Student: The target is a protein-tyrosine-phosphatase from Gammaproteobacteria: MFQHLLVVCTGNICRSPVGEAMLKASLPGRHVESAGLGALVGHGVEPTARELAEAEGLDVEAHQARQITQEMLQSADLILVMSEGQRRAIGEMAPAALGKTMLIGRWLDGGKGLEIPDPYRKSPEAFEHVHRMLKEAAASWAAKI

The starting design is a 76-residue minibinder: MSKKEIEKALAELEIYSYNLKDVLKYAKKDKDAKKELKKIAKYLDSIIDELLKNGVKEAKKYYKKLKKIFKEVEKQ

This is the structural model for those sequences.
Amino acid sequence: MFQHLLVVCTGNICRSPVGEAMLKASLPGRHVESAGLGALVGHGVEPTARELAEAEGLDVEAHQARQITQEMLQSADLILVMSEGQRRAIGEMAPAALGKTMLIGRWLDGGKGLEIPDPYRKSPEAFEHVHRMLKEAAASWAAKI
Amino acid sequence: MSKKEIEKALAELEIYSYNLKDVLKYAKKDKDAKKELKKIAKYLDSIIDELLKNGVKEAKKYYKKLKKIFKEVEKQ
Repeated sequence: MFQHLLVVCTGNICRSPVGEAMLKASLPGRHVESAGLGALVGHGVEPTARELAEAEGLDVEAHQARQITQEMLQSADLILVMSEGQRRAIGEMAPAALGKTMLIGRWLDGGKGLEIPDPYRKSPEAFEHVHRMLKEAAASWAAKI
Repeated sequence: MSKKEIEKALAELEIYSYNLKDVLKYAKKDKDAKKELKKIAKYLDSIIDELLKNGVKEAKKYYKKLKKIFKEVEKQ
């Protein structure tokens, strides 16, 4: 039923491309892509995030950050954001898309939901923490849908 | 309905139900959001009906939530 997934963060370099890769691996046959609300257009995955993804066999080498568009929001069946602020931003820019917009961490913390913090320009430990959260989040969505 | 179809339908109900309060808020002030909410409500109502026909009692908890939303949408 949810065939087209759009994973969203701000820069489209630290979180959403990794979440995209994890969901692709867990949901073969689904169409998964990612974009940013304030993307660093044309940039690849942040080097620390890339190293963590590659260590697990995820291929993110071809990724180029891109700015979210109304067309992407309309064509997605499910939009997965990192934070409540990003969910609100989607609601403001595309109110019709809000009903299919969920936290990627919705099922974490025993089902209470967790936001995925932005590790950009932070410690390697912050990136490792975010990586683990994204992995658990992607697995939880794969089990759900 | 197969077991897989039932599970997927219940997941859709849960996902769309999660956002209903906020979606209704936007639907009160945005024509496109209201139009989309009407489409979603109709779709979910049909899923609930099908699940109930197949003896899936879990669908009843979503029935109450959606009837509230449907009433709000009909008023506008």

How does it sit?

Tutor: Its first helix runs along the target, from Phe2 and Trp141 past Met102 to Arg87 and Leu98. A loop and the second helix cover the target's Pro95 and Ala96. All structures and binding outcomes here are computed, not measured. Each round edits the best binder so far, called the reference.

Student: Round one is I15S with N19D. Ile15 rests against the target's Phe2, Met102 and Trp141, while Asn19 hydrogen-bonds to its Arg87 and the backbone of Leu98, Gly99 and Thr101. Would this variant be preferred?

Tutor: No, the reference is predicted to bind far better, and the variant has no reliable placement. Serine gives up hydrophobic bulk and aspartate cannot donate side-chain hydrogen bonds, so either could be responsible.

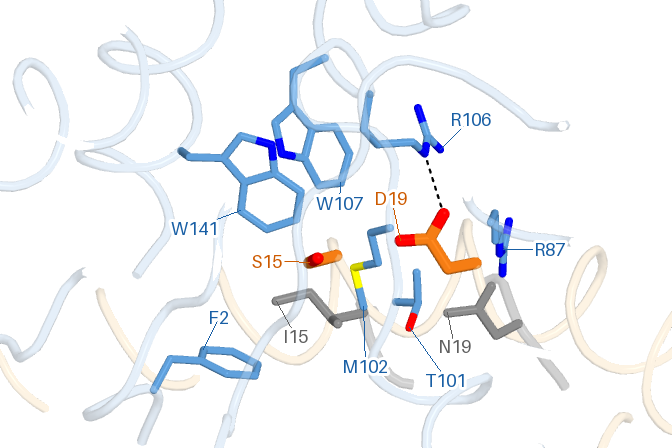
I15S and N19D near the target's Phe2, Arg87, Met102 and Trp141, with old side chains gray, new ones orange and target residues blue. Only one of the repeated predictions is pictured each time, with dashes for its possible hydrogen bonds; the discussion ignores those that don't recur across predictions.

Student: E36W replaces a second-helix glutamate lying against the target's Ala96. How does it stack up?

Tutor: Ahead in predicted binding, so it becomes the reference. Trp36 covers the target's Gly99 as well as Ala96. A broad ring probably suits these small residues better than a charge does.

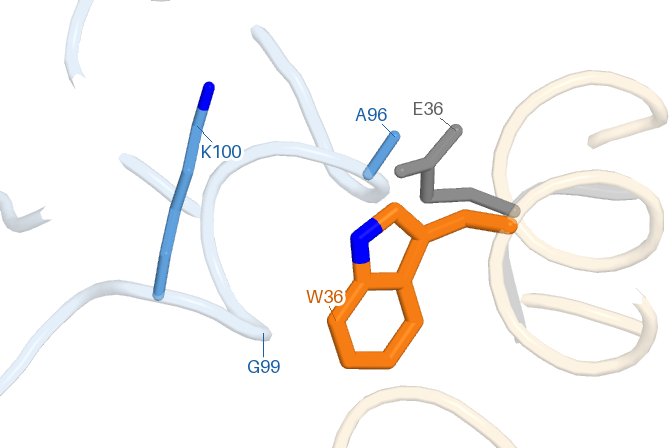
E36W beside the target's Ala96, Gly99 and Lys100.

Student: A33G removes the methyl group touching the target's Pro95. Improvement or regression?

Tutor: A large predicted regression. Gly33 only grazes the target's Ala96, and the binder's Asn19 loses its bond to the Leu98 backbone. The methyl likely provides a close fit, and glycine may also loosen the helix.

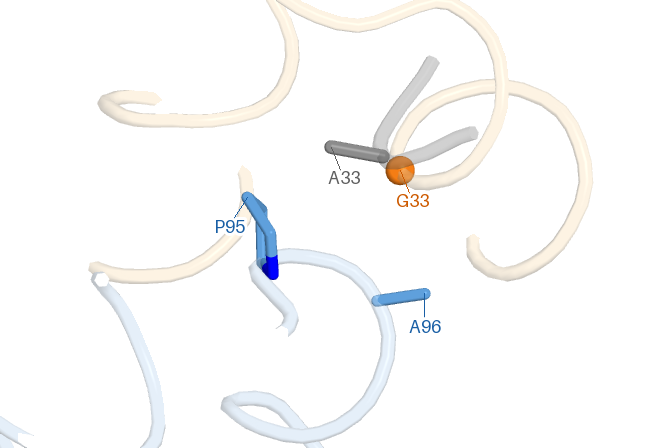
A33G beside the target's Pro95 and Ala96.

Student: N19T and W36V change the asparagine bonded to the target's Arg87 and backbone, and the ring over its Ala96 and Gly99. Keep or toss?

Tutor: Toss; predicted binding worsens sharply, with no dependable pose. Threonine may miss the amide's partners, and valine offers less cover, but their effects cannot be separated.

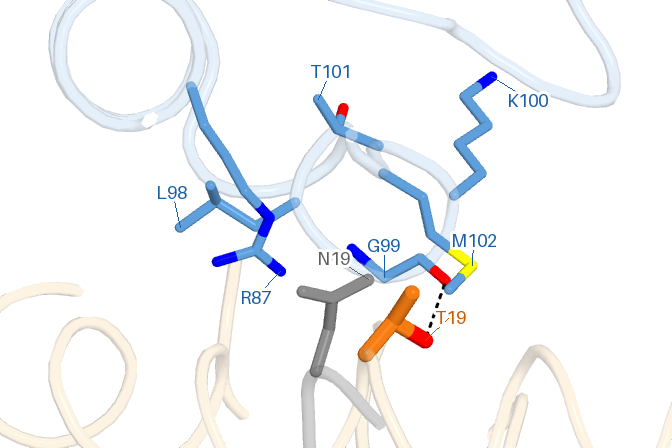
N19T among the target's Arg87, Leu98, Gly99 and Thr101.

Student: Next come E12L and I15E. Glu12 touches the target's Phe2 and bonds to its Met1 backbone, and Ile15 sits in the neighboring hydrophobic patch. What happens to affinity?

Tutor: It is predicted to fall steeply, and where the binder sits becomes uncertain. Burying a charge at position 15 is a plausible cause, though Leu12 may contribute.

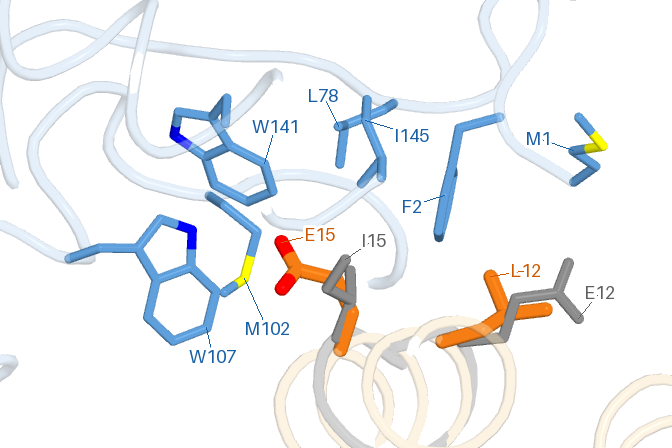
E12L and I15E, overlaid on the earlier pose, near the target's Met1, Phe2, Met102 and Trp141.

Student: Y16E replaces a ring against the target's Phe2, and N19Y replaces the hydrogen-bonding amide. Harmful or helpful?

Tutor: Very harmful, apparently: the prediction finds no convincing bound arrangement. Tyrosine may crowd the target's backbone, while glutamate gives up aromatic packing.

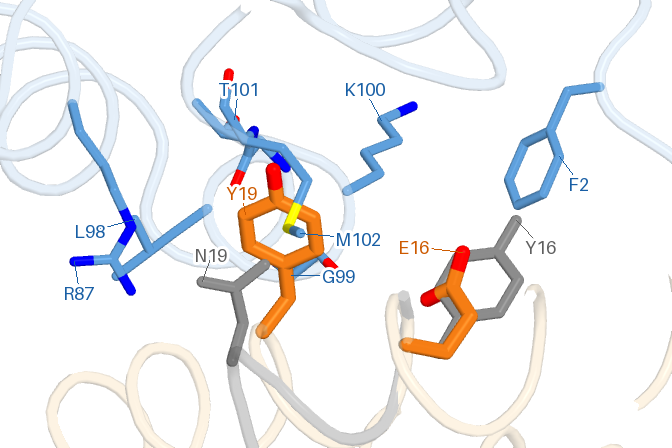
Y16E and N19Y, overlaid on the earlier pose, near the target's Phe2, Arg87, Leu98 and Thr101.

Student: Y16W and W36I alter the rings touching the target's Phe2 and its Ala96 and Gly99, respectively. Would that be preferred?

Tutor: No, the reference is expected to bind much better. The variant lacks a trustworthy pose, so contacts offer no explanation. Both branched replacements for Trp36 have fared badly, but each had a companion edit.

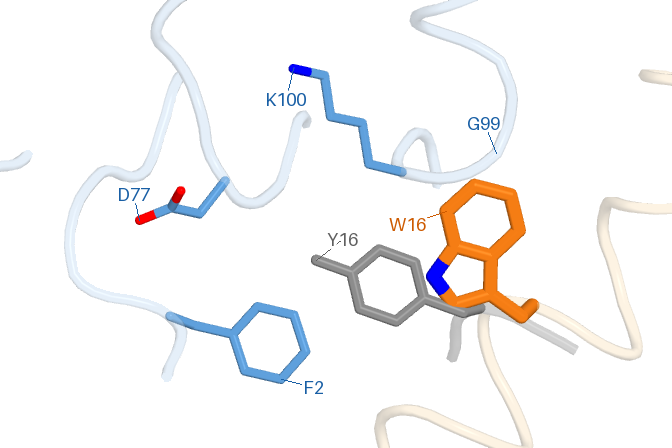
Y16W near the target's Phe2, Asp77 and Lys100.

Student: Now A11M with Y26W. Ala11 touches the target's Lys144, and Tyr26 its Gly91, Pro95 and Leu98. How does the pair compare?

Tutor: Roughly level in predicted binding, so the reference stays. Met11 adds the target's Trp107, and Trp26 trades Leu98 for Glu92. The binder's Glu14 loses its salt bridge to Lys144, so gains and losses may cancel.

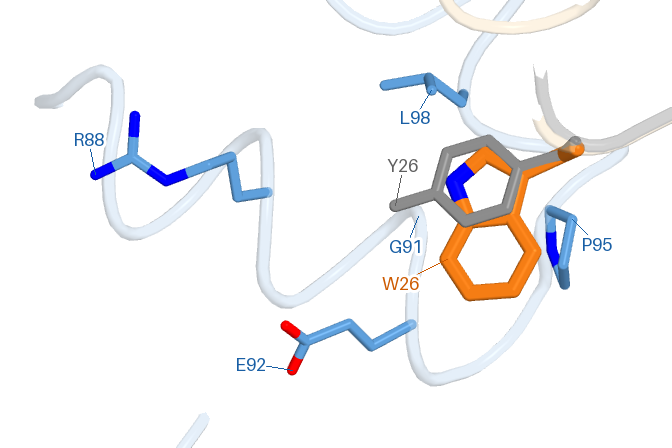
Y26W near the target's Gly91, Glu92, Pro95 and Leu98.

Student: N19F changes the amide bonded to the target's Arg87 and backbone, and D30Q a loop residue against its Pro95. Improvement or regression?

Tutor: A severe predicted regression, with no settled placement. Phenylalanine cannot replace those hydrogen bonds, which may explain it, though the loop edit could matter too.

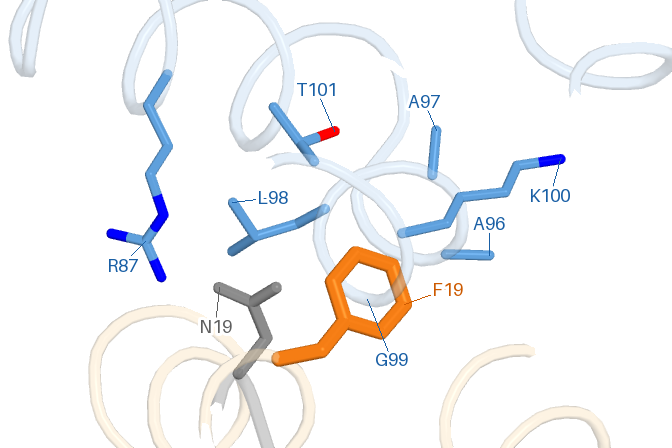
N19F, overlaid on the earlier pose, near the target's Arg87, Leu98, Gly99 and Thr101.

Student: Y16L and D22L follow. Tyr16 touches the target's Phe2, while Asp22 forms a salt bridge with its Arg87 and touches Leu98. Keep or toss?

Tutor: Either, since predicted binding hardly changes; the reference stays. Leu16 meets the target's Met1 and Phe2, and Leu22 keeps Leu98 without the bridge. Hydrophobic contact may make up for the lost charge pair.

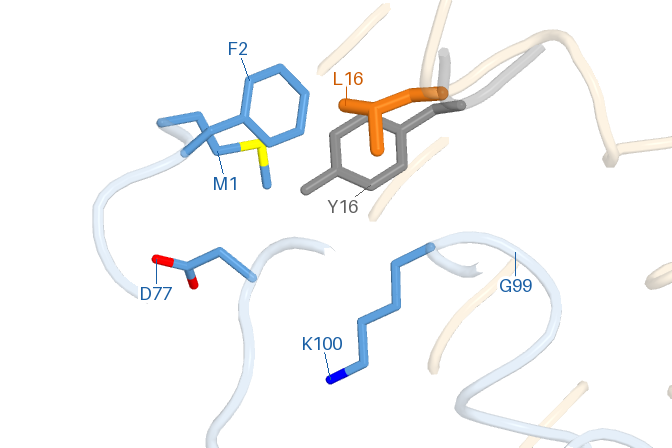
Y16L near the target's Met1 and Phe2.

Student: Y26F and D30G change two residues that both lie against the target's Pro95. What does that do to affinity?

Tutor: It lowers predicted affinity greatly. Phe26 keeps the tyrosine's contacts and adds the target's Glu92, but Gly30 has no lasting contact. The binder's distant Lys8 and Glu12 also lose bonds to the target's backbone. I suspect the loop change, though it is not isolated.

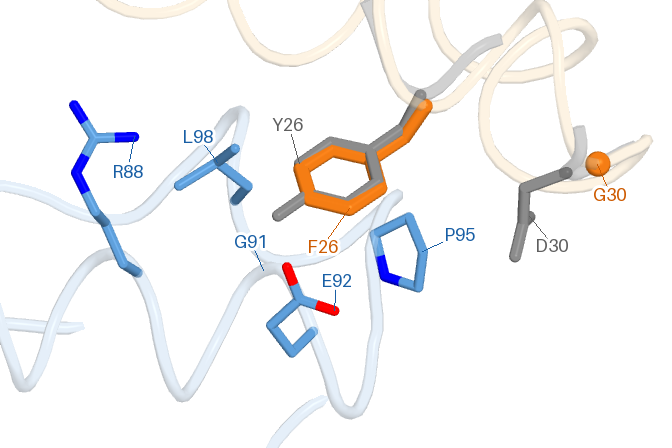
Y26F and D30G near the target's Gly91, Glu92, Pro95 and Leu98.

Student: N19L comes alone, replacing the amide bonded to the target's Arg87 and the Leu98 and Thr101 backbone. Harmful or helpful?

Tutor: Strongly harmful, the prediction suggests. Leu19 nestles against the target from Gly99 to Met102, but those hydrogen bonds are gone. Since leucine is similar in size, asparagine's amide seems to be what matters, which fits the earlier variants here.

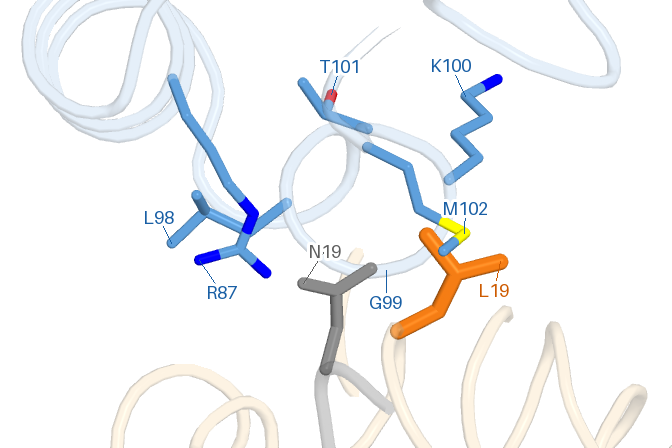
N19L among the target's Arg87, Leu98, Gly99, Thr101 and Met102.

Student: Consider E14Y with D22E. Glu14 touches the target's Trp107 and pairs with its Lys144, while Asp22 pairs with its Arg87. Would this be preferred?

Tutor: Yes, it is predicted to bind better, and both edits carry forward. Tyr14 lies against the target's Arg106 and Trp107 and hydrogen-bonds to Arg106. Glu22 keeps the bridge, and the binder's Tyr16 gains a bond to the target's Asp77 backbone. The new ring plausibly helps, but the credit belongs to the pair.

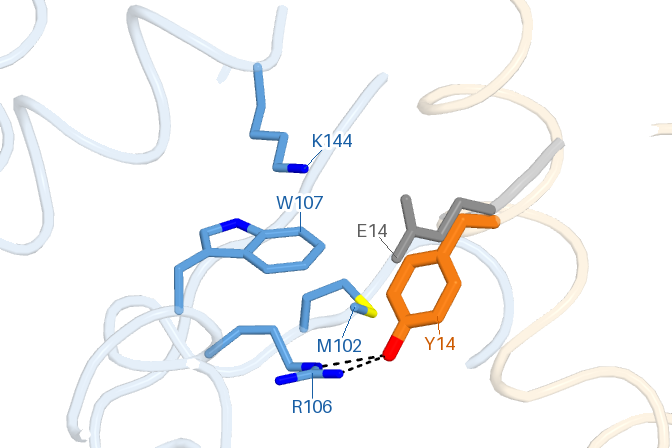
E14Y near the target's Met102, Arg106, Trp107 and Lys144.

Student: E12R changes the residue against the target's Phe2, and Y14D the ring at its Arg106 and Trp107. How do they stack up?

Tutor: Far behind in predicted binding. Arg12 still touches Phe2, and Asp14 retains Trp107 and even forms a salt bridge with Arg106. Perhaps that cannot replace a ring's surface, or perhaps Arg12 is unwelcome.

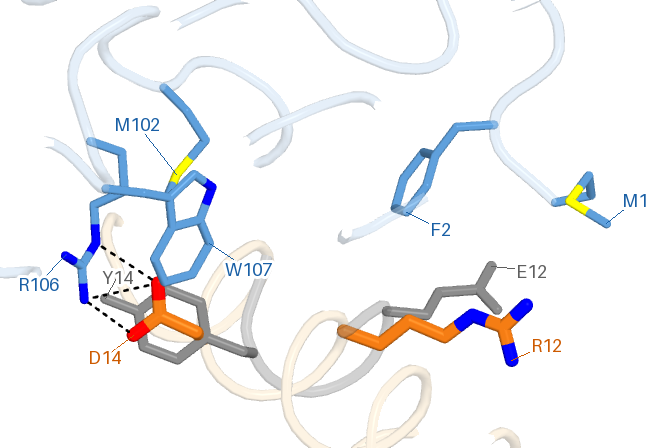
E12R and Y14D near the target's Phe2, Arg106 and Trp107.

Student: Next are E22Q and D32I. Glu22 pairs with the target's Arg87, and Asp32 just brushes its Ala96. Improvement or regression?

Tutor: A large regression in the prediction. Gln22 keeps the target's Leu98 but loses the bridge, and Ile32 remains peripheral. The lost charge may matter, yet Leu22 was tolerated alongside Y16L, so the bridge alone is an incomplete explanation.

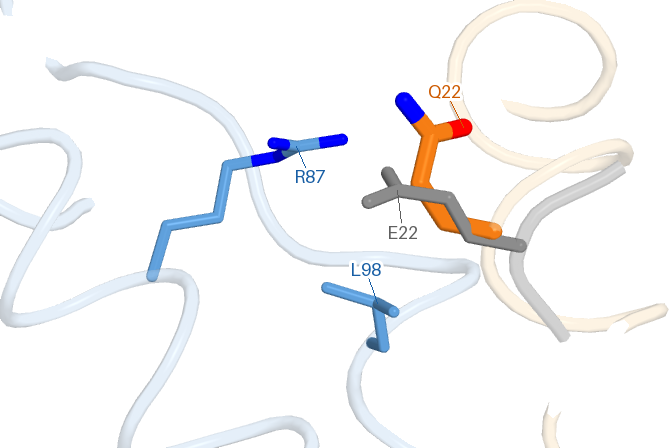
E22Q beside the target's Arg87 and Leu98.

Student: E7H changes a first-helix residue with no persistent target contact. Keep or toss?

Tutor: Either; predicted binding is about the same, and the reference stays. His7 bonds to the backbone of the target's Ala143 and Lys144, while the binder's Lys8 loses contact with Ile145. Exposed bonds probably gain little over bonds to water.

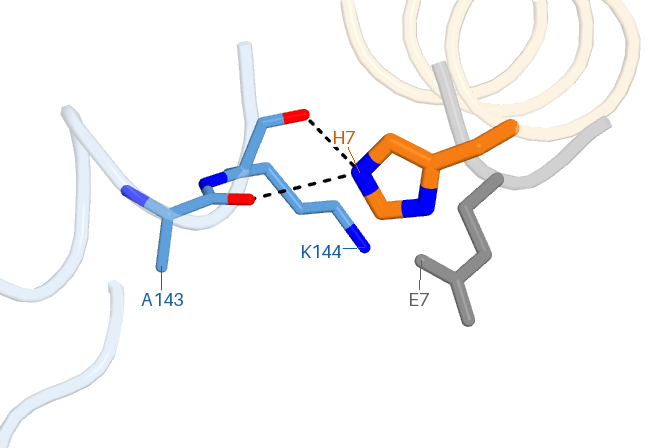
E7H beside the target's Ala143 and Lys144.

Student: Now E12A with Y26K. Glu12 touches the target's Phe2, and Tyr26 at this stage touches only its Pro95. What happens to affinity?

Tutor: Predicted affinity rises, and this becomes the reference. Ala12 fits against the target's Met1 and Phe2. Lys26 runs along its Gly91, Pro95 and Leu98 and forms a salt bridge with Glu92. Lysine seems to supply both packing and a matching charge, though Ala12 may share the credit.

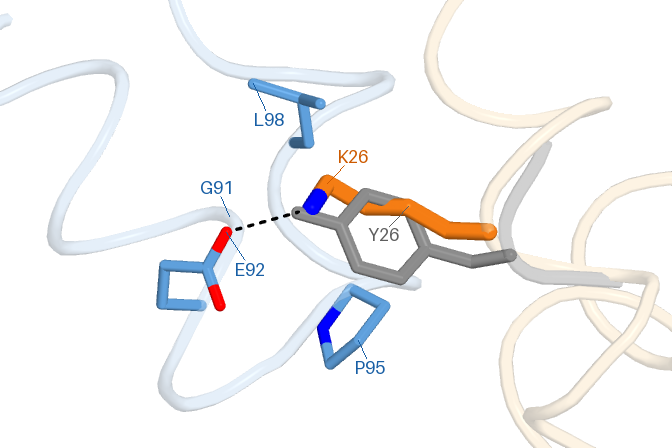
Y26K near the target's Gly91, Glu92, Pro95 and Leu98.

Student: K26E reverses the charge paired with the target's Glu92. Harmful or helpful?

Tutor: Harmful, by the prediction. Glu26 keeps only the target's Pro95, and the binder's Tyr14 and Asn19 lose some packing. Repulsion from Glu92 is a likely cause, supporting a role for lysine's charge.

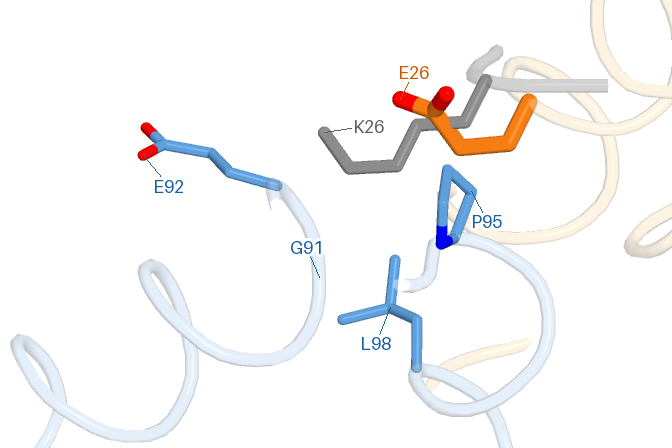
K26E near the target's Gly91, Glu92, Pro95 and Leu98.

Student: Which design is best overall?

Tutor: The one carrying E12A, E14Y, D22E, Y26K and E36W. It is predicted to bind far better than the start, with a confidently modelled interface.

Its sequence is: MSKKEIEKALAALYIYSYNLKEVLKKAKKDKDAKKWLKKIAKYLDSIIDELLKNGVKEAKKYYKKLKKIFKEVEKQ

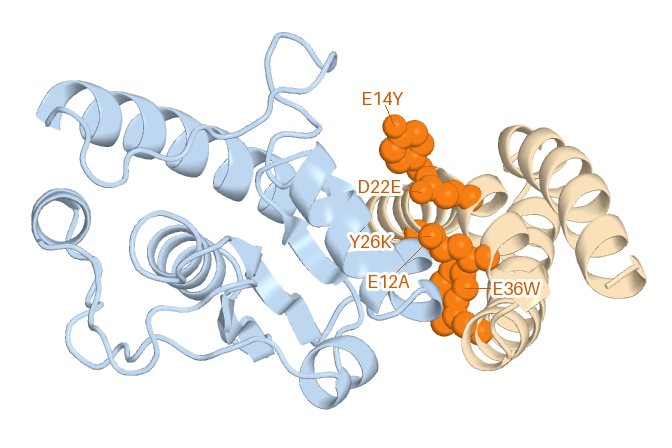
The whole final complex, with the target pale blue, the binder pale orange and side chains that differ from the start as orange spheres.

Student: So what does this target want from a binder?

Tutor: Single edits give the clearest evidence. The predictions favor Asn19 bonded to the target's Arg87 and backbone, Ala33 against its Pro95, a broad Trp36 over its Ala96 and Gly99, and lysine over glutamate at position 26, facing its Glu92.

Paired edits more tentatively favor a small Ala12 and hydrophobic Ile15 by the target's Phe2, aromatic Tyr14 at its Arg106 and Trp107, acidic Glu22 at its Arg87, and retaining Asp30 in the loop.

The predictions argue against replacing Asn19, putting glycine at 33 or an acid at 26, and, less certainly, making position 15 polar or shrinking Trp36. Extra contacts alone do not ensure better predicted binding.